Designing an antibody Fv against a ribonuclease P protein

An aspartate in a surface loop stood out at this site, offering both a charged side chain and backbone groups to a binder. The target was the ribonuclease P protein component from Candidatus Levybacteria, possibly just one domain of it. All structures here are computed, and every verdict on binding is a prediction from the modelled interface.

Target: MFKKGLRLPKSTKFTKENQISSSFFLIKIAENGTDFNRFGVIVSKKIDKRATVRNRIKRQIRHCVEENKNDLPIGRDILILVRNDIKNKETKEICKSIAEIFRKIK

Starting Fv: VH: EVQLVESGGGLVKPGGSLRLSCAASGFTFSKEFMNWVRQAPGKGLEWVGRILSKSFGAPTDYAAPVKGRFTISRDDSKNTLYLQMNSLKSEDTAVYYCTTGPRTSRRRKLTSYWGQGTLVTVSS VL: QSVLTQPPSVSGAPGQRVTISCTGSSSNIGATDYVYWYQQLPGTAPKLIIYGDNIRASGVPDRFSASKSGPSASLAITGLQAEDEADYYCQSHVDPDSPRVVFGTGTKVTVL

This is the structural model for those sequences.
Amino acid sequence: MFKKGLRLPKSTKFTKENQISSSFFLIKIAENGTDFNRFGVIVSKKIDKRATVRNRIKRQIRHCVEENKNDLPIGRDILILVRNDIKNKETKEICKSIAEIFRKIK
Amino acid sequence: EVQLVESGGGLVKPGGSLRLSCAASGFTFSKEFMNWVRQAPGKGLEWVGRILSKSFGAPTDYAAPVKGRFTISRDDSKNTLYLQMNSLKSEDTAVYYCTTGPRTSRRRKLTSYWGQGTLVTVSS
Amino acid sequence: QSVLTQPPSVSGAPGQRVTISCTGSSSNIGATDYVYWYQQLPGTAPKLIIYGDNIRASGVPDRFSASKSGPSASLAITGLQAEDEADYYCQSHVDPDSPRVVFGTGTKVTVL
Repeated sequence: MFKKGLRLPKSTKFTKENQISSSFFLIKIAENGTDFNRFGVIVSKKIDKRATVRNRIKRQIRHCVEENKNDLPIGRDILILVRNDIKNKETKEICKSIAEIFRKIK
Repeated sequence: EVQLVESGGGLVKPGGSLRLSCAASGFTFSKEFMNWVRQAPGKGLEWVGRILSKSFGAPTDYAAPVKGRFTISRDDSKNTLYLQMNSLKSEDTAVYYCTTGPRTSRRRKLTSYWGQGTLVTVSS
Repeated sequence: QSVLTQPPSVSGAPGQRVTISCTGSSSNIGATDYVYWYQQLPGTAPKLIIYGDNIRASGVPDRFSASKSGPSASLAITGLQAEDEADYYCQSHVDPDSPRVVFGTGTKVTVL
């Protein structure tokens, strides 16, 4: 789990204009009015029915976010939606994708 | 080079009004959150309020002591931030700074831009 | 009223190490990685110097460092120099969901 203050609030609203898509992810971005970034990760049952697999994917993504979060502009709410191509990918590959997307966030 | 220049400060009686301006140059003003921060003489820093970028509708937020009395606005065509201060009180006496607040670049270069401030004195 | 408490002053001789504490709560400092530190030289605007995991602003020497533990943060200055004499402020938020920025009470560093 992310630290309590870094968790994406349920109230955050996103628009289609502020998102980035890749083979592994759909990432939604909003300005949040604070001096820090907040994160959410969703792995749907469409990716895998087994909760143990979904939770492993979530842990991989959280690790990659923690490694790359300081490359982001400050004051962003970031929702990470996982796409099917992520299955059976190594953490190194997932982190490379996260790093590439984070460089695009303005 | 980045510049933020505040103006419009001065002496005003309690209950009066004053409008501060902050002229910005050297960066893309329209994409930045902008803040007002004040400092009473000999005292610490106090956040006054923030306005987000226009792409998010330029919403504003205020510290409790000024909410309802102060209004932050921006004019991106003039690269200018404003603070309208109404119903002024002696405790509003301070140097007022405009600032971007903390920014982190994509290469982890931390910065913030601050003006030199403008003095507002509220006294009878 | 500030919710981030700093000592009013600290002092050290040239070359020594000083530390400045910033004490908040589980809802502000304890809930986030983001604590910012500012230096304010006499008669000037504040300057952001460091945050979080020793991420320094451009031009800030590595003798400035920062750490965080639970509801508290600390700024350390080693190799203290005359130009370090200034007021120092920490900054966080009231709580994670609040846009309200809060500054610490401020610490005057005196070089003896």

Numbering is sequential along each chain. The aspartate was the target's Asp35, in a stretch running from Glu31 to Phe36. Each variant was compared with the parent sequence, meaning the best design so far.

1. This variant had glutamine in place of heavy-chain Leu52, which rested on target Gly33, and isoleucine in place of light-chain Tyr36, which hydrogen-bonded to target Asp35's backbone. It was predicted to bind more tightly and became the parent sequence. Gln52 hydrogen-bonded to Gly33's backbone, while Ile36 lost contact and light-chain Tyr51 took over the Asp35 bond. An amide plausibly suits glycine's accessible backbone.

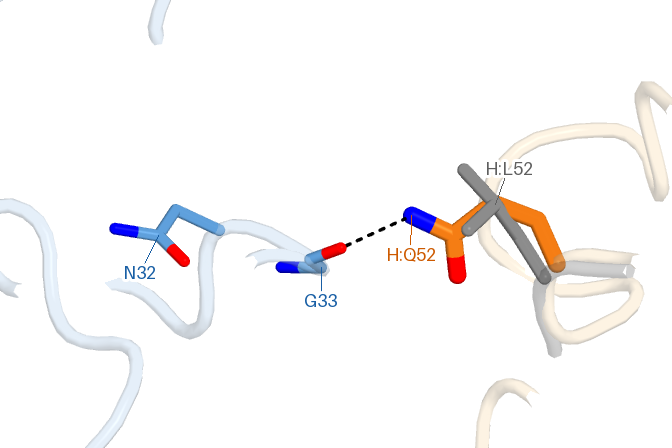
Glutamine in place of heavy-chain Leu52 near target Asn32 and Gly33, overlaid on the new pose, with the old side chain gray, the new orange and the target blue. Here and below, any dashes link polar atoms that lie close in one sampled model; the description keeps to bonds found in a majority of the models.

2. Tryptophan went in place of heavy-chain Leu110, which grazed target Ile74. Aspartate went in place of light-chain Thr32, against target Gly5, and histidine in place of light-chain Tyr51, which engaged target Asp35 and Ile74. The result was a far poorer predicted binder, with no reliable pose. Losing tyrosine's reach to Asp35 is one possible cause.

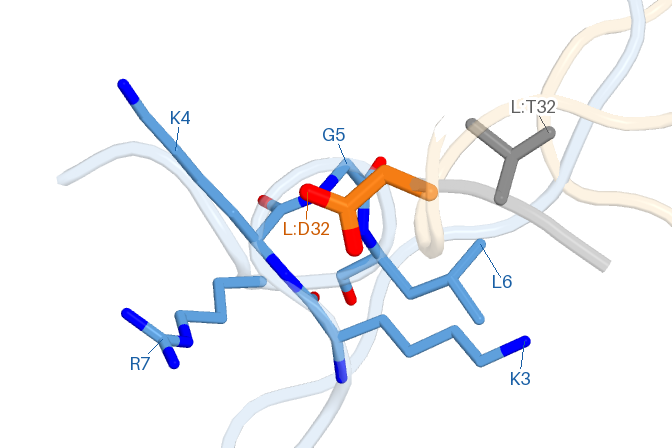
Aspartate in place of light-chain Thr32, overlaid on the earlier pose near target Lys3 through Arg7.

3. Tyrosine in place of heavy-chain Phe33, which covered target Gly33 and Thr34, came with asparagine in place of light-chain Asp53, which bonded to target Lys69 and Asn70. The pair was predicted to bind more weakly. Tyr33 hydrogen-bonded to target Asp35, but Asn53 held nothing steadily. Losing the Lys69 salt bridge may have outweighed the gain.

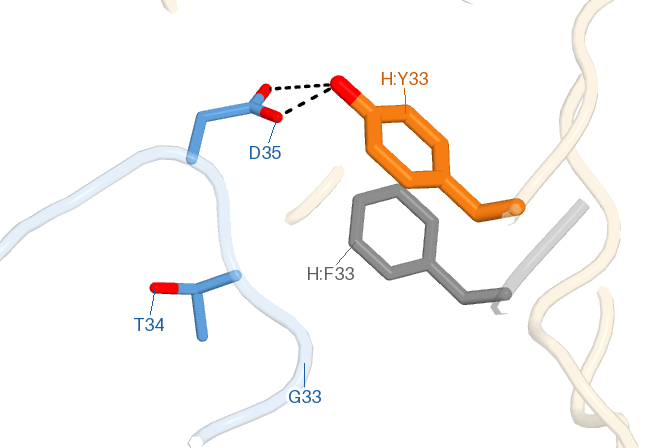
Tyrosine in place of heavy-chain Phe33, beside target Gly33, Thr34 and Asp35.

4. Isoleucine stood in place of heavy-chain Phe56, which spanned target Glu31 to Gly33. The light chain took serine in place of Gly30, which brushed target Lys3, and glutamate in place of Tyr34, which lay on target Leu6 and Phe36. Predicted binding was much weaker, and no dependable pose emerged. Two rings were gone, and a charge probably suited that hydrophobic patch badly.

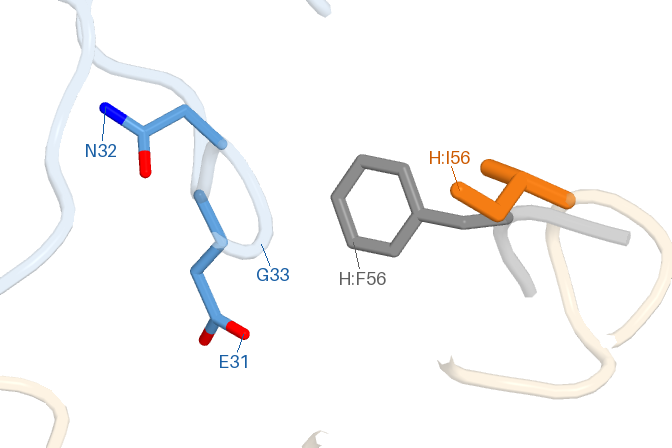
Isoleucine in place of heavy-chain Phe56, overlaid on the earlier pose near target Glu31, Asn32 and Gly33.

5. The replacements were aspartate in place of heavy-chain Arg50, at the fringe of target Gly33, and valine in place of light-chain Ile55, against target Asn70. This was a much poorer predicted binder, and it could not be placed confidently. Reversing a charge near the acidic loop is a plausible, unisolated cause.

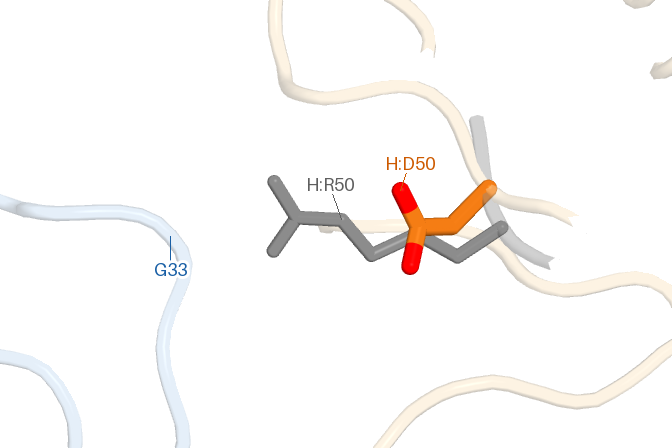
Aspartate in place of heavy-chain Arg50, near target Gly33.

6. The heavy chain took arginine in place of Phe33, over target Gly33 and Thr34, and serine in place of Thr104, which held target Pro73 and Ile74. Glycine went in place of light-chain Thr32, next to target Gly5. The variant was predicted to bind more weakly. Arg33 formed a salt bridge with target Asp35, but the pose shifted, heavy-chain Gln52 lost its backbone bond, and both smaller residues kept only faint contact. The new charge pair apparently could not compensate.

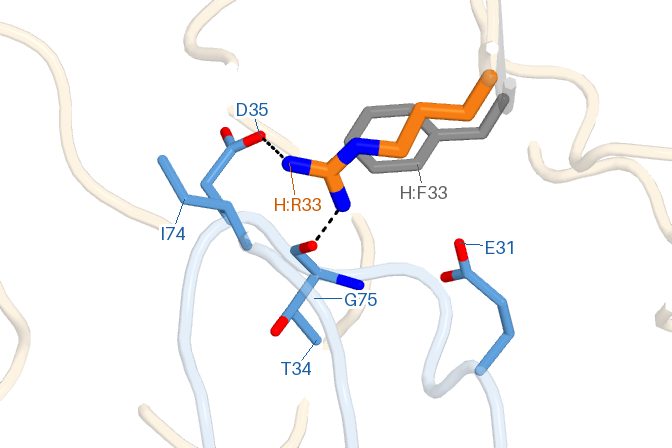
Arginine in place of heavy-chain Phe33, overlaid on the new pose near target Glu31, Thr34, Asp35 and Ile74.

7. Here the heavy chain had phenylalanine in place of Gln52, bonded to target Gly33, and tyrosine in place of Arg103, which skimmed target Ile74. Valine stood in place of light-chain Tyr51, a partner of target Asp35 and Ile74. Predicted binding weakened sharply. Phe52 still touched Gly33, Val51 hardly reached Ile74, and Tyr103 had no stable contact. Neither nonpolar side chain could bond to the loop's backbone, which likely mattered.

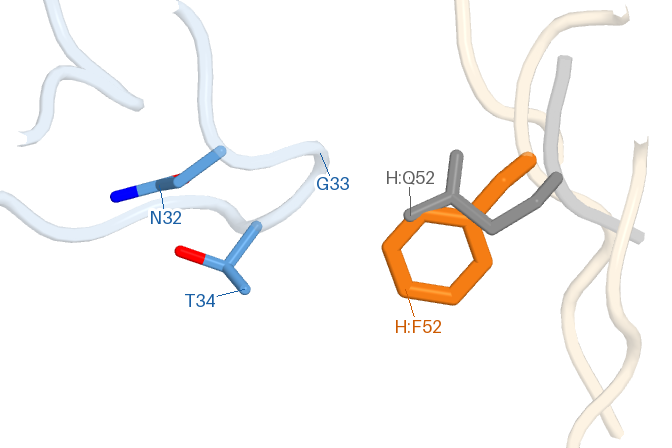
Phenylalanine in place of heavy-chain Gln52, beside target Asn32, Gly33 and Thr34.

8. Both replacements were in the light chain: leucine in place of Ile36, which had no steady contact, and threonine in place of Ile55, against target Asn70. Together they made a far poorer predicted binder. Leu36 stayed out of contact and Thr55 only grazed Asn70, while light-chain Tyr51 and Asp53 each lost a hydrogen bond. The isoleucines may have helped position those residues.

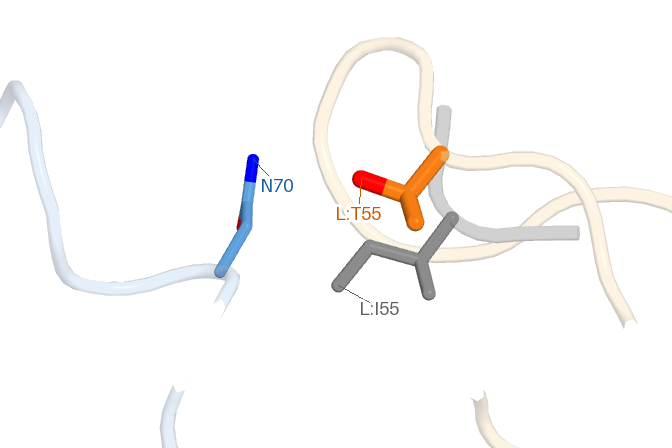
Threonine in place of light-chain Ile55, near target Asn70.

9. Leucine went in place of heavy-chain Phe33, over target Gly33 and Thr34. The light chain took phenylalanine in place of Tyr34, on target Leu6 and Phe36, and phenylalanine in place of Pro99, which had no lasting contact. This better predicted binder became the parent sequence. Leu33 met target Thr34 and Asp35, Phe34 met target Asp35 and Phe36, and Phe99 remained clear. Heavy-chain Arg50 gained a salt bridge to Asp35, perhaps offsetting the loss of heavy-chain Gln52's hydrogen bond.

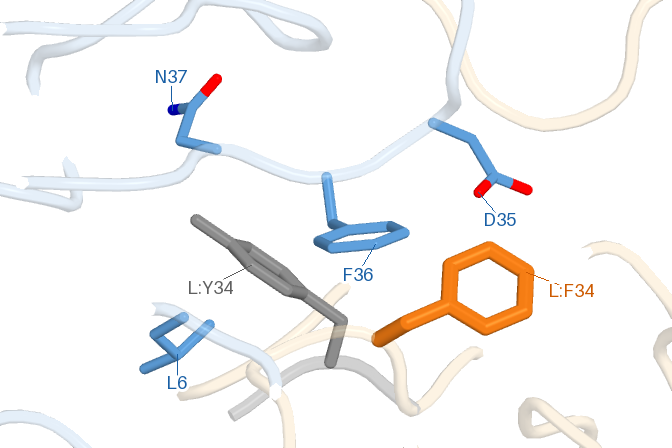
Phenylalanine in place of light-chain Tyr34, near target Leu6, Asp35, Phe36 and Asn37.

10. The heavy chain had glycine in place of Leu33, on target Thr34 and Asp35, and leucine in place of Phe56, across target Glu31 to Gly33. Tyrosine stood in place of light-chain Asp33, which touched target Leu6 and paired with target Lys69. The variant was predicted to bind far more weakly. The new glycine lost contact, Leu56 merely brushed the loop, and Tyr33 lay on target Gly5. Thinner packing and the missing salt bridge probably both contributed.

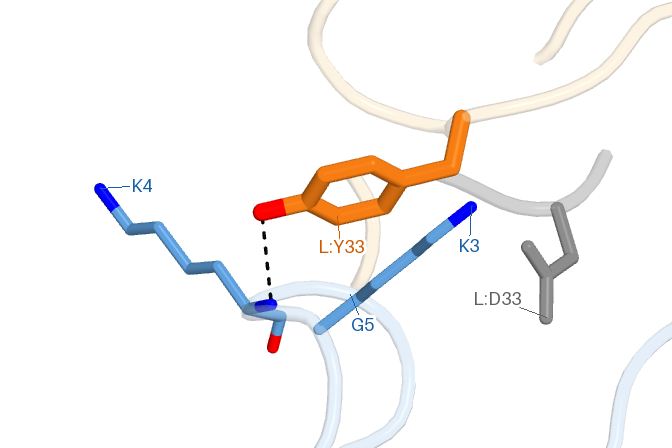
Tyrosine in place of light-chain Asp33, overlaid on the new pose near target Lys3, Lys4 and Gly5.

11. Histidine in place of heavy-chain Leu33, on target Thr34 and Asp35, accompanied aspartate in place of heavy-chain Thr104, which held target Pro73 and Ile74. Tyrosine went in place of light-chain Thr32, beside target Gly5. Predicted to bind more tightly, this became the parent sequence. His33 settled on target Gly33, Asp104 kept threonine's contacts, and Tyr32 reached both Gly5 and target Phe36. Heavy-chain Arg50 and Gln52 both gained bonds to Gly33's backbone. These bonds and the wider packing may explain the improvement.

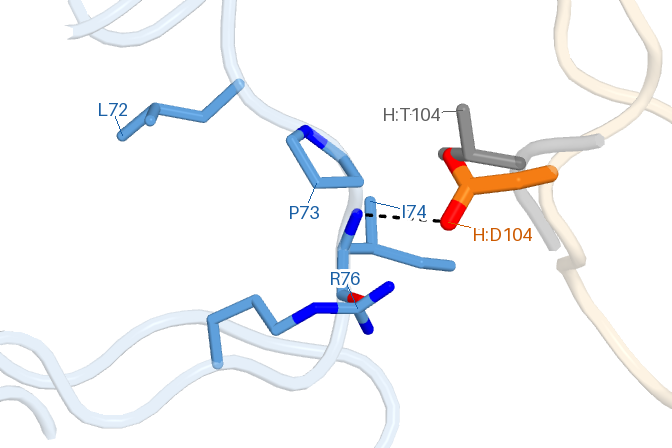
Aspartate in place of heavy-chain Thr104, near target Leu72, Pro73, Ile74 and Arg76.

12. The heavy chain received tyrosine in place of Phe56, across target Glu31 to Gly33, and serine in place of Arg103, which grazed target Ile74. It was a poorer predicted binder. Tyr56 added backbone hydrogen bonds along that stretch and Ser103 still grazed Ile74, but heavy-chain Asp104 and Leu110 lost their hold there. Arg103 may have supported its own loop.

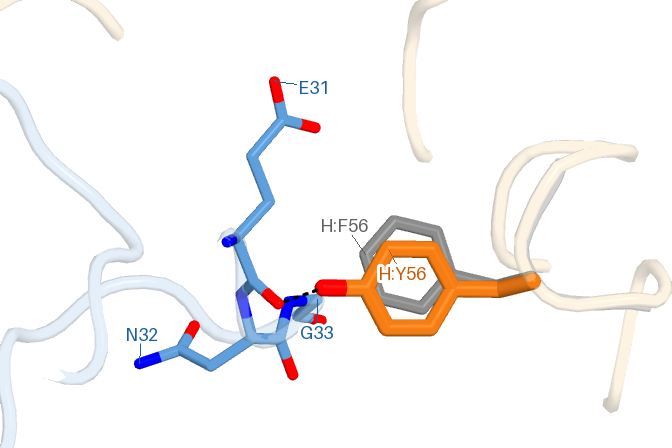
Tyrosine in place of heavy-chain Phe56, beside target Glu31, Asn32 and Gly33.

13. Asparagine went in place of heavy-chain Arg103, at the edge of target Ile74. The light chain took leucine in place of Tyr32, on target Gly5 and Phe36, and leucine in place of Phe99, which had no steady partner. Weaker binding was predicted. Asn103 and Leu32 kept the same partners, Leu99 brushed target Gly33, and heavy-chain Leu110 left Ile74. These modest changes do not clearly explain the decline.

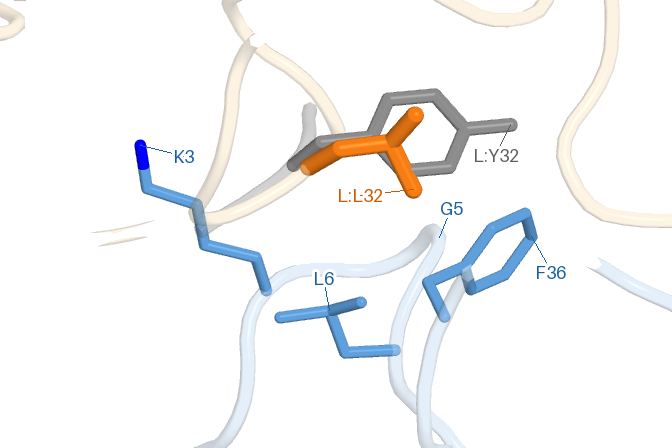
Leucine in place of light-chain Tyr32, near target Lys3, Gly5, Leu6 and Phe36.

14. Tryptophan stood in place of heavy-chain Asp104, which held target Pro73 and Ile74. The light chain had glutamate in place of Asp33, against target Lys3, and aspartate in place of Ile55, against target Asn70. This was a far poorer predicted binder, without a trustworthy pose. Bulk at 104 or charge at 55 could have disturbed the fit.

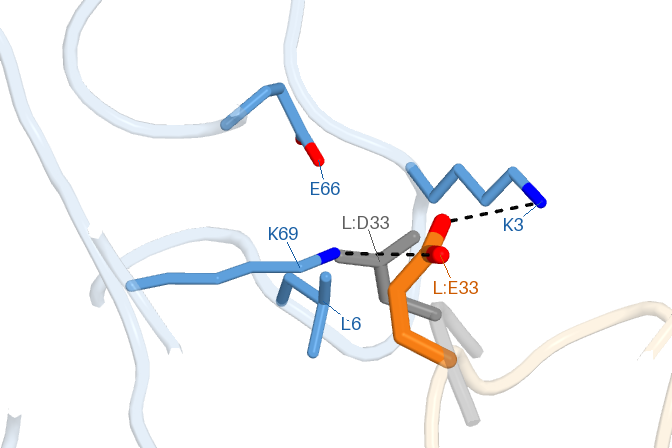
Glutamate in place of light-chain Asp33, near target Lys3, Leu6, Glu66 and Lys69.

Variant 11 was the best overall, a far better predicted binder than the start. It carried heavy-chain His33, Gln52 and Asp104, with light-chain Tyr32, Phe34, Ile36 and Phe99.

Final Fv: VH: EVQLVESGGGLVKPGGSLRLSCAASGFTFSKEHMNWVRQAPGKGLEWVGRIQSKSFGAPTDYAAPVKGRFTISRDDSKNTLYLQMNSLKSEDTAVYYCTTGPRDSRRRKLTSYWGQGTLVTVSS VL: QSVLTQPPSVSGAPGQRVTISCTGSSSNIGAYDFVIWYQQLPGTAPKLIIYGDNIRASGVPDRFSASKSGPSASLAITGLQAEDEADYYCQSHVDPDSFRVVFGTGTKVTVL

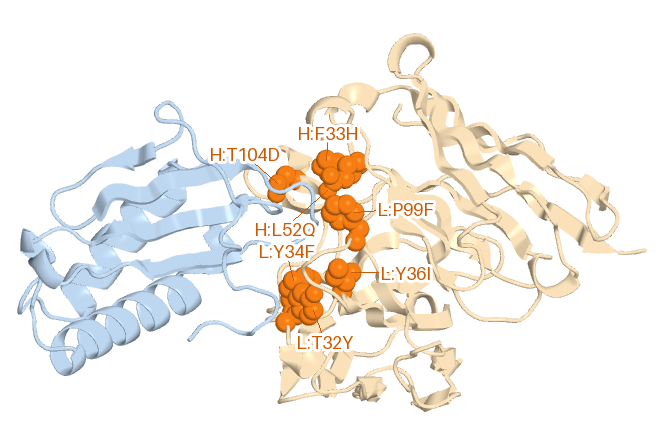
The final complex, with the target pale blue, the binder pale orange and side chains that differ from the start as orange spheres.

No replacement was tested alone, so the preferences are inferred. At the target's Gly33 and Asp35, the predictions favored hydrogen-bond donors and a positive charge, supplied by heavy-chain Arg50 and Gln52 and light-chain Tyr51, with heavy-chain Phe56 covering the adjoining backbone. They favored rings at light-chain 32 and 34 for target Phe36, and light-chain Asp53 and Ile55 for target Lys69 and Asn70. Target Pro73 and Ile74 suited threonine or aspartate at heavy-chain 104, with heavy-chain Arg103 retained.

The predictions argued against adding acid near the target's Asp35 or Phe36, shrinking light-chain Tyr51 or Ile55 or heavy-chain Phe56, and placing tryptophan beside target Ile74. A new hydrogen bond or salt bridge often failed to help when established contacts were lost with it.